Minibinder substitutions against the aspartate carbamoyltransferase regulatory chain

Target, the aspartate carbamoyltransferase regulatory chain from Nitrososphaerota (possibly one domain of it): MVTRIKNGTVIDHIDGGNALHVLEALEIDGKEGDVITIALNVPSGKLKKKDIIKLENKFLEEDDTNKLAVIASSCTINIIKNFQLVEKRRVSLPDQIIRIFRCSNLACITNSEEHLESVIDVVDKDDIVLKCRYCSRLLDVNQLKYS

Starting design, a 94-residue minibinder: GDARIVFIIPWPGGDSPPRLEFFIYFRNPEDDDEAARLAEYAEYIRQRPTPYPTPNRPYPRIHVFIDNDDDEEAMARAQRFARLLLRYLRRRQR

Here is the predicted structure of the unmutated complex.
Amino acid sequence: MVTRIKNGTVIDHIDGGNALHVLEALEIDGKEGDVITIALNVPSGKLKKKDIIKLENKFLEEDDTNKLAVIASSCTINIIKNFQLVEKRRVSLPDQIIRIFRCSNLACITNSEEHLESVIDVVDKDDIVLKCRYCSRLLDVNQLKYS
Amino acid sequence: GDARIVFIIPWPGGDSPPRLEFFIYFRNPEDDDEAARLAEYAEYIRQRPTPYPTPNRPYPRIHVFIDNDDDEEAMARAQRFARLLLRYLRRRQR
């Protein structure tokens, strides 16, 4: 068990093994000097493990939440202020993901035309099937790059 | 018992490398004396000299807790995670 935080964000129910992937997606590296706490391999119900990330003095924004909806769809985001939970959000996949991720097809027009934003359709939310609206390629969620 | 792994990474442009500390619990810390173990851990940290602190230069302060019942598996998991985390942090420091 880790120390309670006064202000910040707790990202709970990260599927076990994915904590570093979450840090990378959120571009969190501790350069600000605030404490980051990571609990790995925490029991989460029958035969399941989770990871937990606590970010002191950092509050996630909507773009961060949308990134997590794609890469860590099972997680919950808890906003803590003055040692109290003030907001709890479950992340959920939208029907379309706009501008956040680049299409992995380098030949896609959204990668060459400055005025076009990527549009990625979520074809299957349960199996996380993603398709670029412009070039129709199926995209691998594990190889997505940020715009 | 509990294990502690300390990693030191270079900080670009700094005189002192940052310190990354791992705290591995080989048993579930939710047991009867969780509060006592956390207090002992806090006192242990407070008493250790920190060879690289500077009050005006932030360091990555990442505390990792690993809940595992198997000492060999916990150590292997810690080493794997530490290697990957340090690689990521080094990429970010550029």

The site combined an exposed strand edge, running from target Ile36 toward Pro43, with a helix bearing Leu20, Leu23 and Glu24 and a loop bearing Glu27, Asp29 and Lys31. In the starting design, the binder's third strand paired with that edge through backbone hydrogen bonds from Arg61, His63, Phe65 and Asp67. Its second helix lay across the adjoining surface, presenting Phe81, Tyr88, Leu89, Arg91 and Arg92. All structures and binding outcomes here were computed, not measured.

Trial 1. In the variant combining Leu38→Gln, Tyr59→Gln, Arg61→Lys and Phe81→Tyr, the predicted interaction with the target was greatly weakened. No reliable binding arrangement emerged. Binder Phe81 had rested against target Ile38 and Leu40, where an added hydroxyl might have lacked a hydrogen-bond partner. Binder Arg61 had paired with target Ile36, Tyr59 had only grazed the target, and Leu38 had made no consistent contact. The loss could not be assigned to any one substitution.

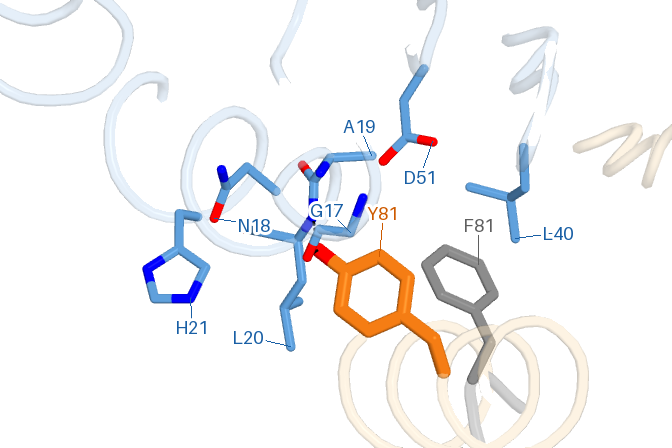
Binder Phe81→Tyr near target Leu20 and Leu40, with the old side chain in gray, the new one in orange and target residues in blue. These views use one predicted model apiece and draw its polar contacts as dashes; some don't hold up in repeat predictions, and the text doesn't count them.

Trial 2. Benchmarked against the running best, still the starting design, the Phe81→Met variant ranked far lower for predicted binding. The model could no longer place the binder with confidence. Methionine is hydrophobic but narrow and flexible, which suggested that the patch at target Ile38 and Leu40 needed the broad, rigid face of a ring as well as nonpolar character.

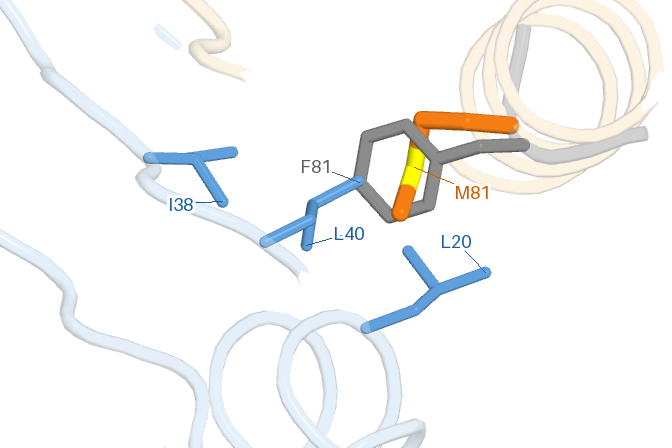
Binder Phe81→Met with target Leu20, Ile38 and Leu40.

Trial 3. Phe65→Tyr, Asp67→Met, Leu84→Phe and Arg92→Pro were together predicted to be strongly affinity-reducing. The binder's position became uncertain. Binder Phe65 had packed against target Val2 and Thr37, Asp67 against Pro43, and Leu84 only lightly against Leu20. Binder Arg92 had formed salt bridges with target Glu27 and Asp29. Proline removed that charge and tends to disrupt helices, making it a plausible but unproven cause.

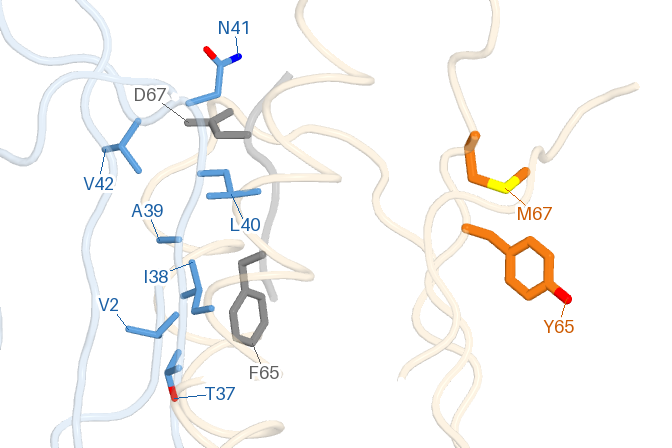
Binder Phe65→Tyr and Asp67→Met, laid onto the earlier design's pose, with target Val2 and Thr37 through Val42.

Trial 4. In the Asp67→Tyr variant, the modelled interaction with the target was strengthened. The binder's backbone at this position kept its hydrogen bonds to target Leu40 and Asn41, while the side chain added packing against Val42 to that against Pro43. An aromatic ring probably covered this nonpolar end of the strand better than a short carboxylate. Although binder Pro58 lost contact with target Glu32, the variant became the running best and Tyr67 was carried forward.

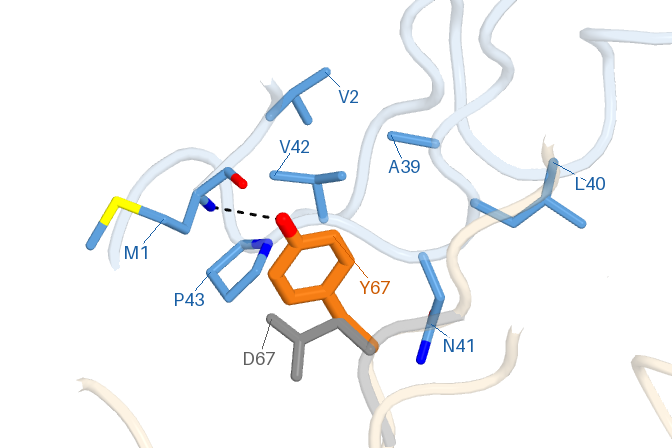
Binder Asp67→Tyr with target Leu40, Asn41, Val42 and Pro43.

Trial 5. Compared with the running best, the Ala39→Glu variant ranked about equally for predicted binding. This position in the binder's first helix brushed target Met1 as alanine and target Arg4 as glutamate, without forming a salt bridge. Elsewhere, binder Arg46 gained packing against target Val35, and binder Asn68 lost a hydrogen bond to target Asn41. Merely placing opposite charges near each other appeared to offer little, and the substitution was not kept.

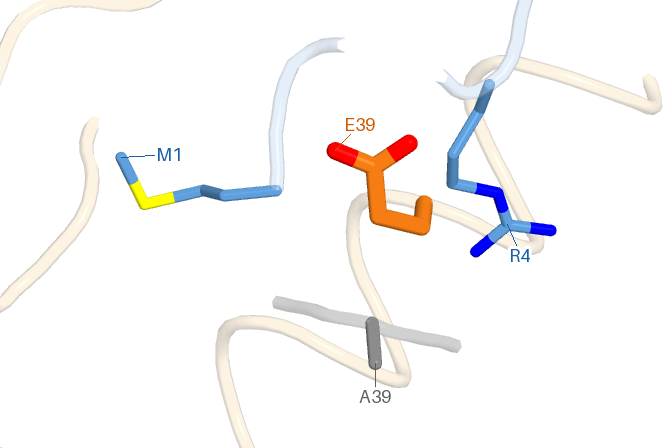
Binder Ala39→Glu with target Met1 and Arg4.

Trial 6. The combination of Ala39→Lys, Leu84→Phe, Leu85→Val and Arg91→Phe was predicted to reduce affinity sharply. No dependable complex was obtained. Phenylalanine could not replace the salt bridge from binder Arg91 to target Glu24. Binder Ala39 had been peripheral, and the two leucines had only skimmed the target helix around Leu20, though reshaping them might have disturbed the binder's own helix packing. The individual effects remained unresolved.

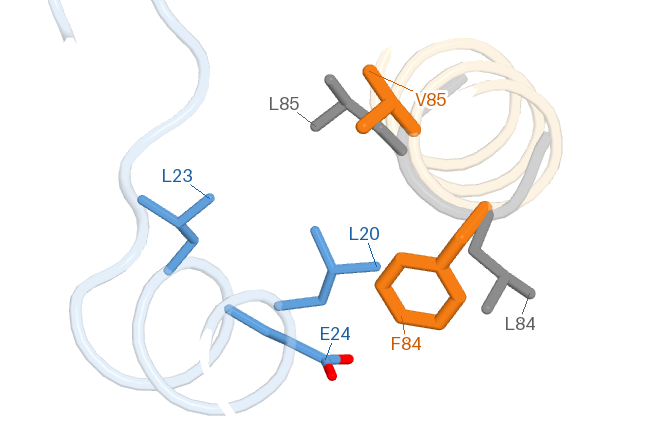
Binder Leu84→Phe and Leu85→Val with target Leu20, Leu23 and Glu24.

Trial 7. In the Tyr67→Leu variant, the computed interaction with the target was weakened. Leucine retained the backbone hydrogen bonds and the packing against target Val42 but no longer reached Pro43, and binder Arg77 lost contact with target Asn41. Aspartate had touched only Pro43 of that pair and leucine only Val42, so tyrosine's advantage probably lay in spanning both.

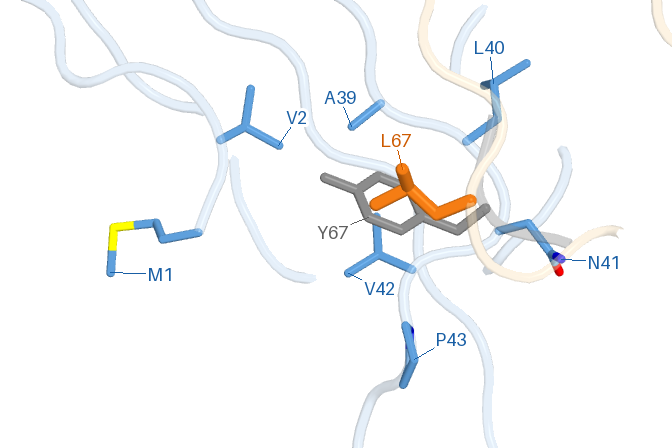
Binder Tyr67→Leu with target Leu40, Asn41, Val42 and Pro43.

Trial 8. Set against the running best, the Leu89→Lys variant ranked much lower for predicted binding. Binder Leu89 had packed against target Asp29, so lysine might have seemed a natural partner, yet the model found no convincing placement. The contacts alone did not explain so large a loss. Leucine may have helped seat the binder's helix in a space unsuited to a charged group.

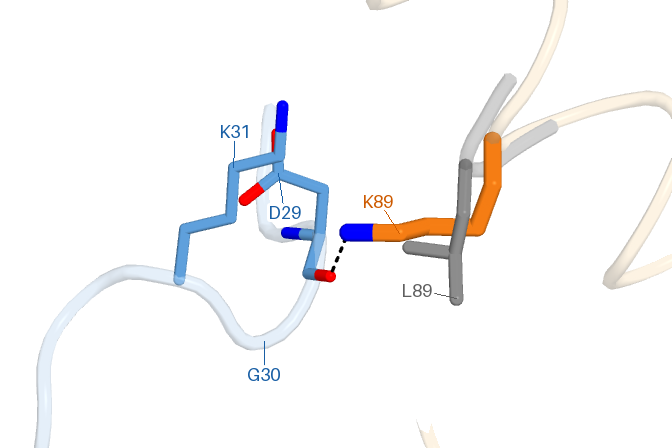
Binder Leu89→Lys with target Asp29, Gly30 and Lys31.

Trial 9. Taken together, Ala42→Glu, Pro58→Ala, Tyr59→Asn and Tyr88→Asn were strongly affinity-reducing in the prediction. Binder Tyr88 had packed against target Leu20, Glu24, Ile28 and Asp29 and hydrogen-bonded to the backbone of Leu23 and Ile28. Asparagine engaged only Glu24, and the other substituted positions lost their faint contacts. The binder shifted, and its Arg92 lost the salt bridge to target Glu27 and hydrogen bonds to that loop. Removal of the Tyr88 ring was a likely contributor, though this trial did not isolate it.

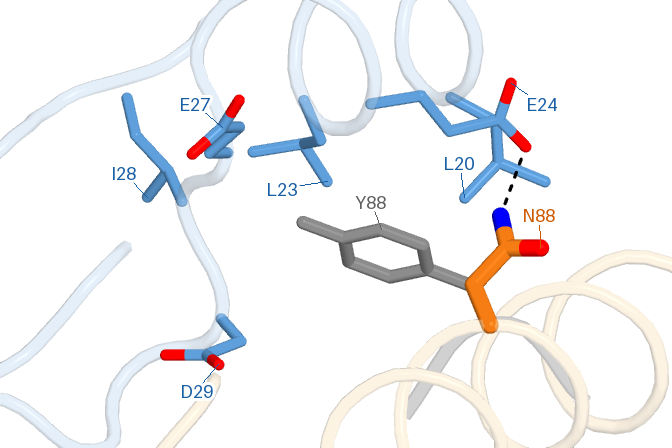
Binder Tyr88→Asn with target Leu20, Leu23, Glu24, Ile28 and Asp29.

Trial 10. In the Arg92→Ile variant, the predicted interaction with the target was weakened. Isoleucine still packed against target Asp29, but the salt bridges to Glu27 and Asp29 and the hydrogen bonds to the loop were gone. Binder Tyr88 also lost contact with Asp29. New packing by binder Arg46 and Gln93 did not compensate, suggesting that this acidic loop was better served by a long, positively charged side chain.

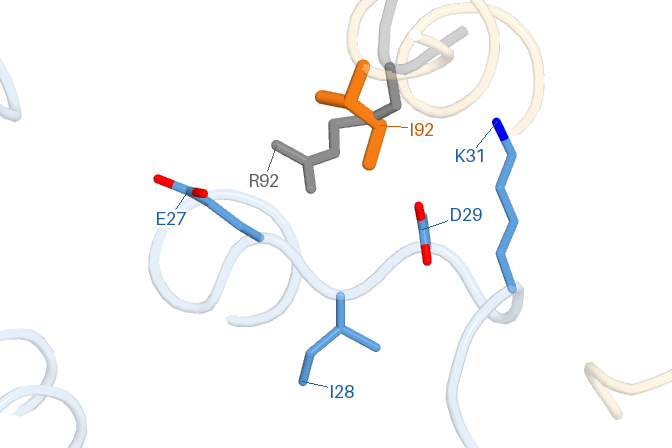
Binder Arg92→Ile with target Glu27, Ile28, Asp29 and Lys31.

Trial 11. Benchmarked against the running best, the Tyr88→Asp variant ranked far lower for modelled binding. Aspartate held no consistent target contact, the binder moved, and its Arg92 and Asn68 lost their bonds to target Glu27 and Asn41, respectively. The short side chain probably failed to fill the space beside target Leu20 and Ile28, and its charge may have been repelled by Glu24 and Asp29.

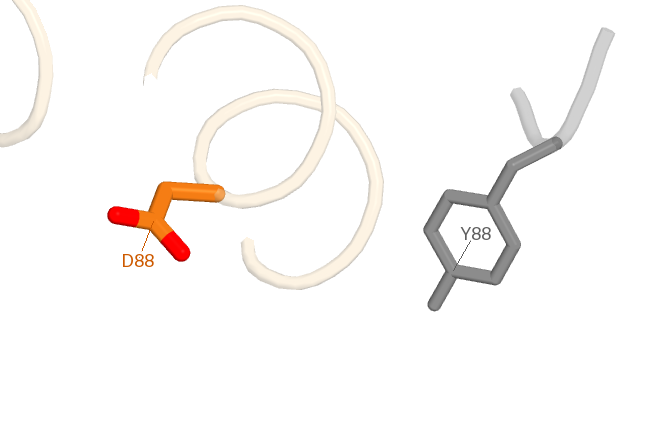
Binder Tyr88→Asp, with the old binder laid onto the new pose and no target residue near enough to draw.

Trial 12. Arg77→Thr was predicted to be roughly affinity-neutral. Binder Arg77 had packed against target Asn41, whereas threonine only grazed Leu40 and Asn41, and the hydrogen bond from the binder's Tyr67 backbone to Asn41 disappeared. These contacts seemed dispensable, but the running best stayed unchanged.

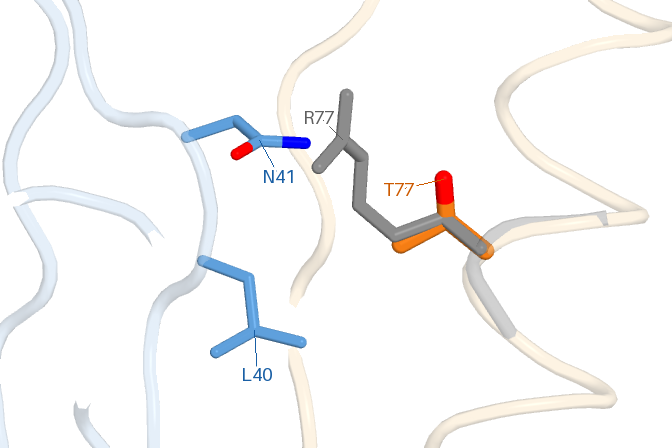
Binder Arg77→Thr with target Leu40 and Asn41.

Trial 13. In the Tyr88→His variant, the modelled interaction with the target was weakened. Histidine kept the packing against target Leu20 and Glu24 and the hydrogen bond to the Ile28 backbone. It lost the packing against Ile28 and Asp29 and the bond to Leu23. The penalty was milder than with aspartate, consistent with a smaller ring doing part of tyrosine's job.

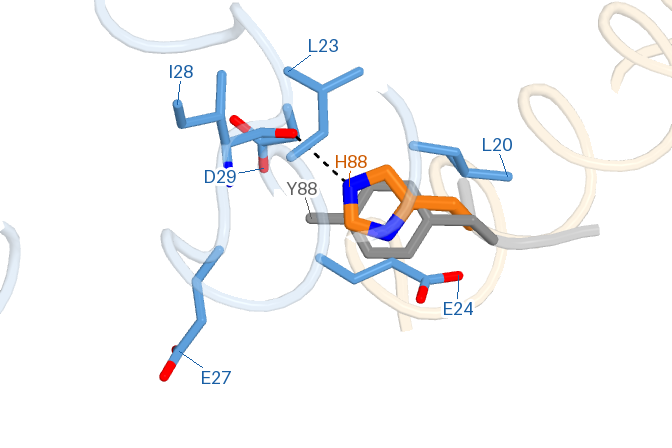
Binder Tyr88→His with target Leu20, Leu23, Glu24, Ile28 and Asp29.

Trial 14. Relative to the running best, the Glu72→Asp variant ranked about equally for computed binding. Neither side chain at this position in the binder's second helix made lasting contact with the target, and the charge was conserved. The substitution was not retained.

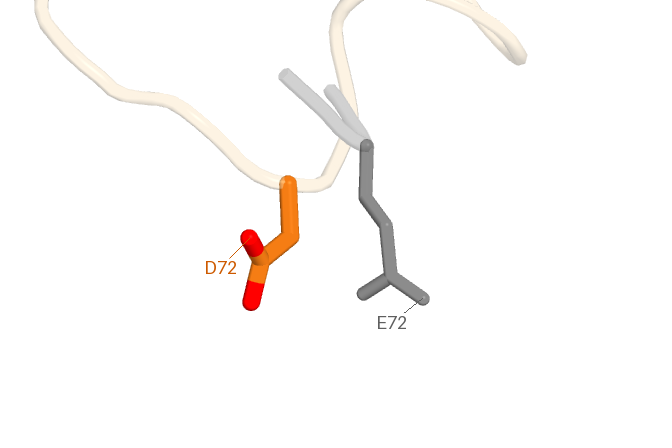
Binder Glu72→Asp, with no target residue near enough to draw.

Trial 15. Arg46→Glu was essentially affinity-neutral in the prediction. Binder Arg46, in the first helix, had hydrogen-bonded to the backbone of target Arg4, while glutamate made no steady contact. Binder Phe65 gained packing against target Val2. Tolerance of a charge reversal suggested that position 46 contributed little, and the running best stood.

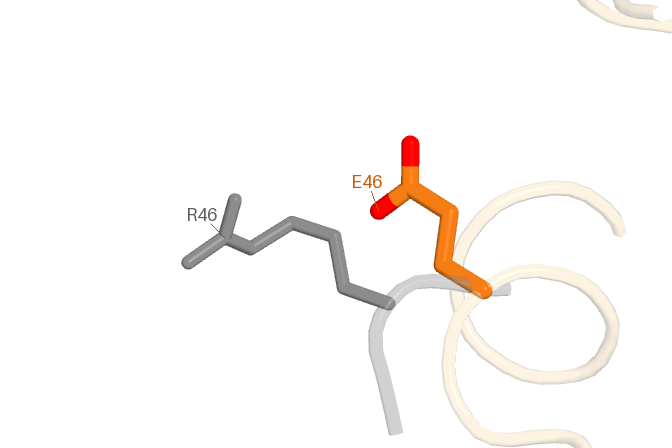
Binder Arg46→Glu, with the old binder laid onto the new pose and no target residue near enough to draw.

Trial 16. In the Phe81→Leu variant, the predicted interaction with the target was severely weakened. In the running best, binder Phe81 had packed against target Leu20, Ile38 and Leu40, bridging helix and strand. With leucine, as with methionine, the model could not settle on a bound arrangement, reinforcing the inference that the ring's size and shape mattered.

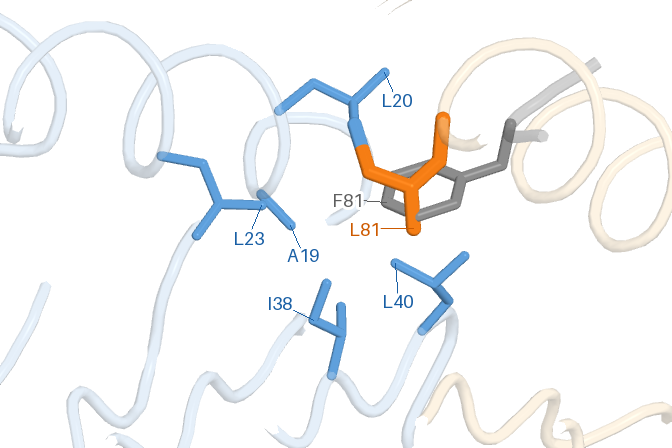
Binder Phe81→Leu with target Leu20, Leu23, Ile38 and Leu40.

Trial 17. Benchmarked against the running best, the variant with Ala35→Pro, Pro60→Gly, Leu84→Glu and Gln93→Asp ranked far higher for predicted binding. Binder Gln93 had scarcely reached target Lys31, whereas aspartate formed a salt bridge with it. Binder position 60 went from packing against target Gly30 to skimming Gly30 and Gly33, position 84 still only brushed target Leu20, and position 35 stayed off the interface. Some contacts were lost, including the hydrogen bond from binder Tyr88 to target Leu23. The new salt bridge was a plausible contributor, but no substitution was tested alone. All four were carried forward.

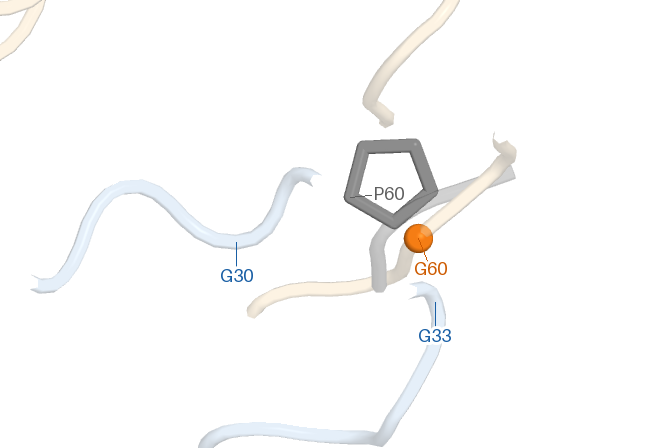
Binder Pro60→Gly with target Gly30 and Gly33.

The overall best design came from trial 17 and carried Ala35→Pro, Pro60→Gly, Asp67→Tyr, Leu84→Glu and Gln93→Asp. Its predicted binding far exceeded that of the start, and its interface was modelled with confidence.

Final design: GDARIVFIIPWPGGDSPPRLEFFIYFRNPEDDDEPARLAEYAEYIRQRPTPYPTPNRPYGRIHVFIYNDDDEEAMARAQRFARELLRYLRRRDR

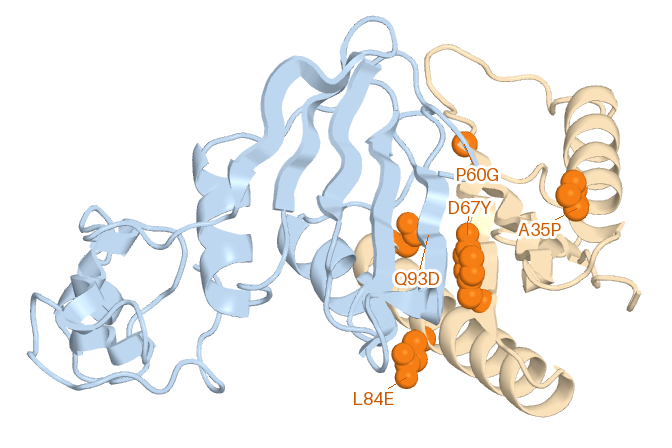
The whole final complex, with the target in pale blue, the binder in pale orange and side chains that differ from the start as orange spheres.

Overall, the predictions favored a binder strand paired with the backbone of target Ile36, Ile38 and Leu40, supported by aromatic side chains. These were phenylalanine at binder position 81 against target Ile38 and Leu40, tyrosine at 67 across Val42 and Pro43, and tyrosine at 88, packing between Leu20 and Asp29 and hydrogen-bonding to the Ile28 backbone. Beside them, the predictions favored leucine at binder position 89 and arginine at 92, facing the target's acidic loop. The best design also paired binder Arg91 with target Glu24 and binder Asp93 with target Lys31, although neither pairing was tested in isolation.

The changes to avoid, by these predictions, were smaller or nonaromatic replacements for those three rings, lysine at binder position 89 and loss of the positive charge at 92. Single substitutions at binder positions 39, 46, 72 and 77 made little predicted difference.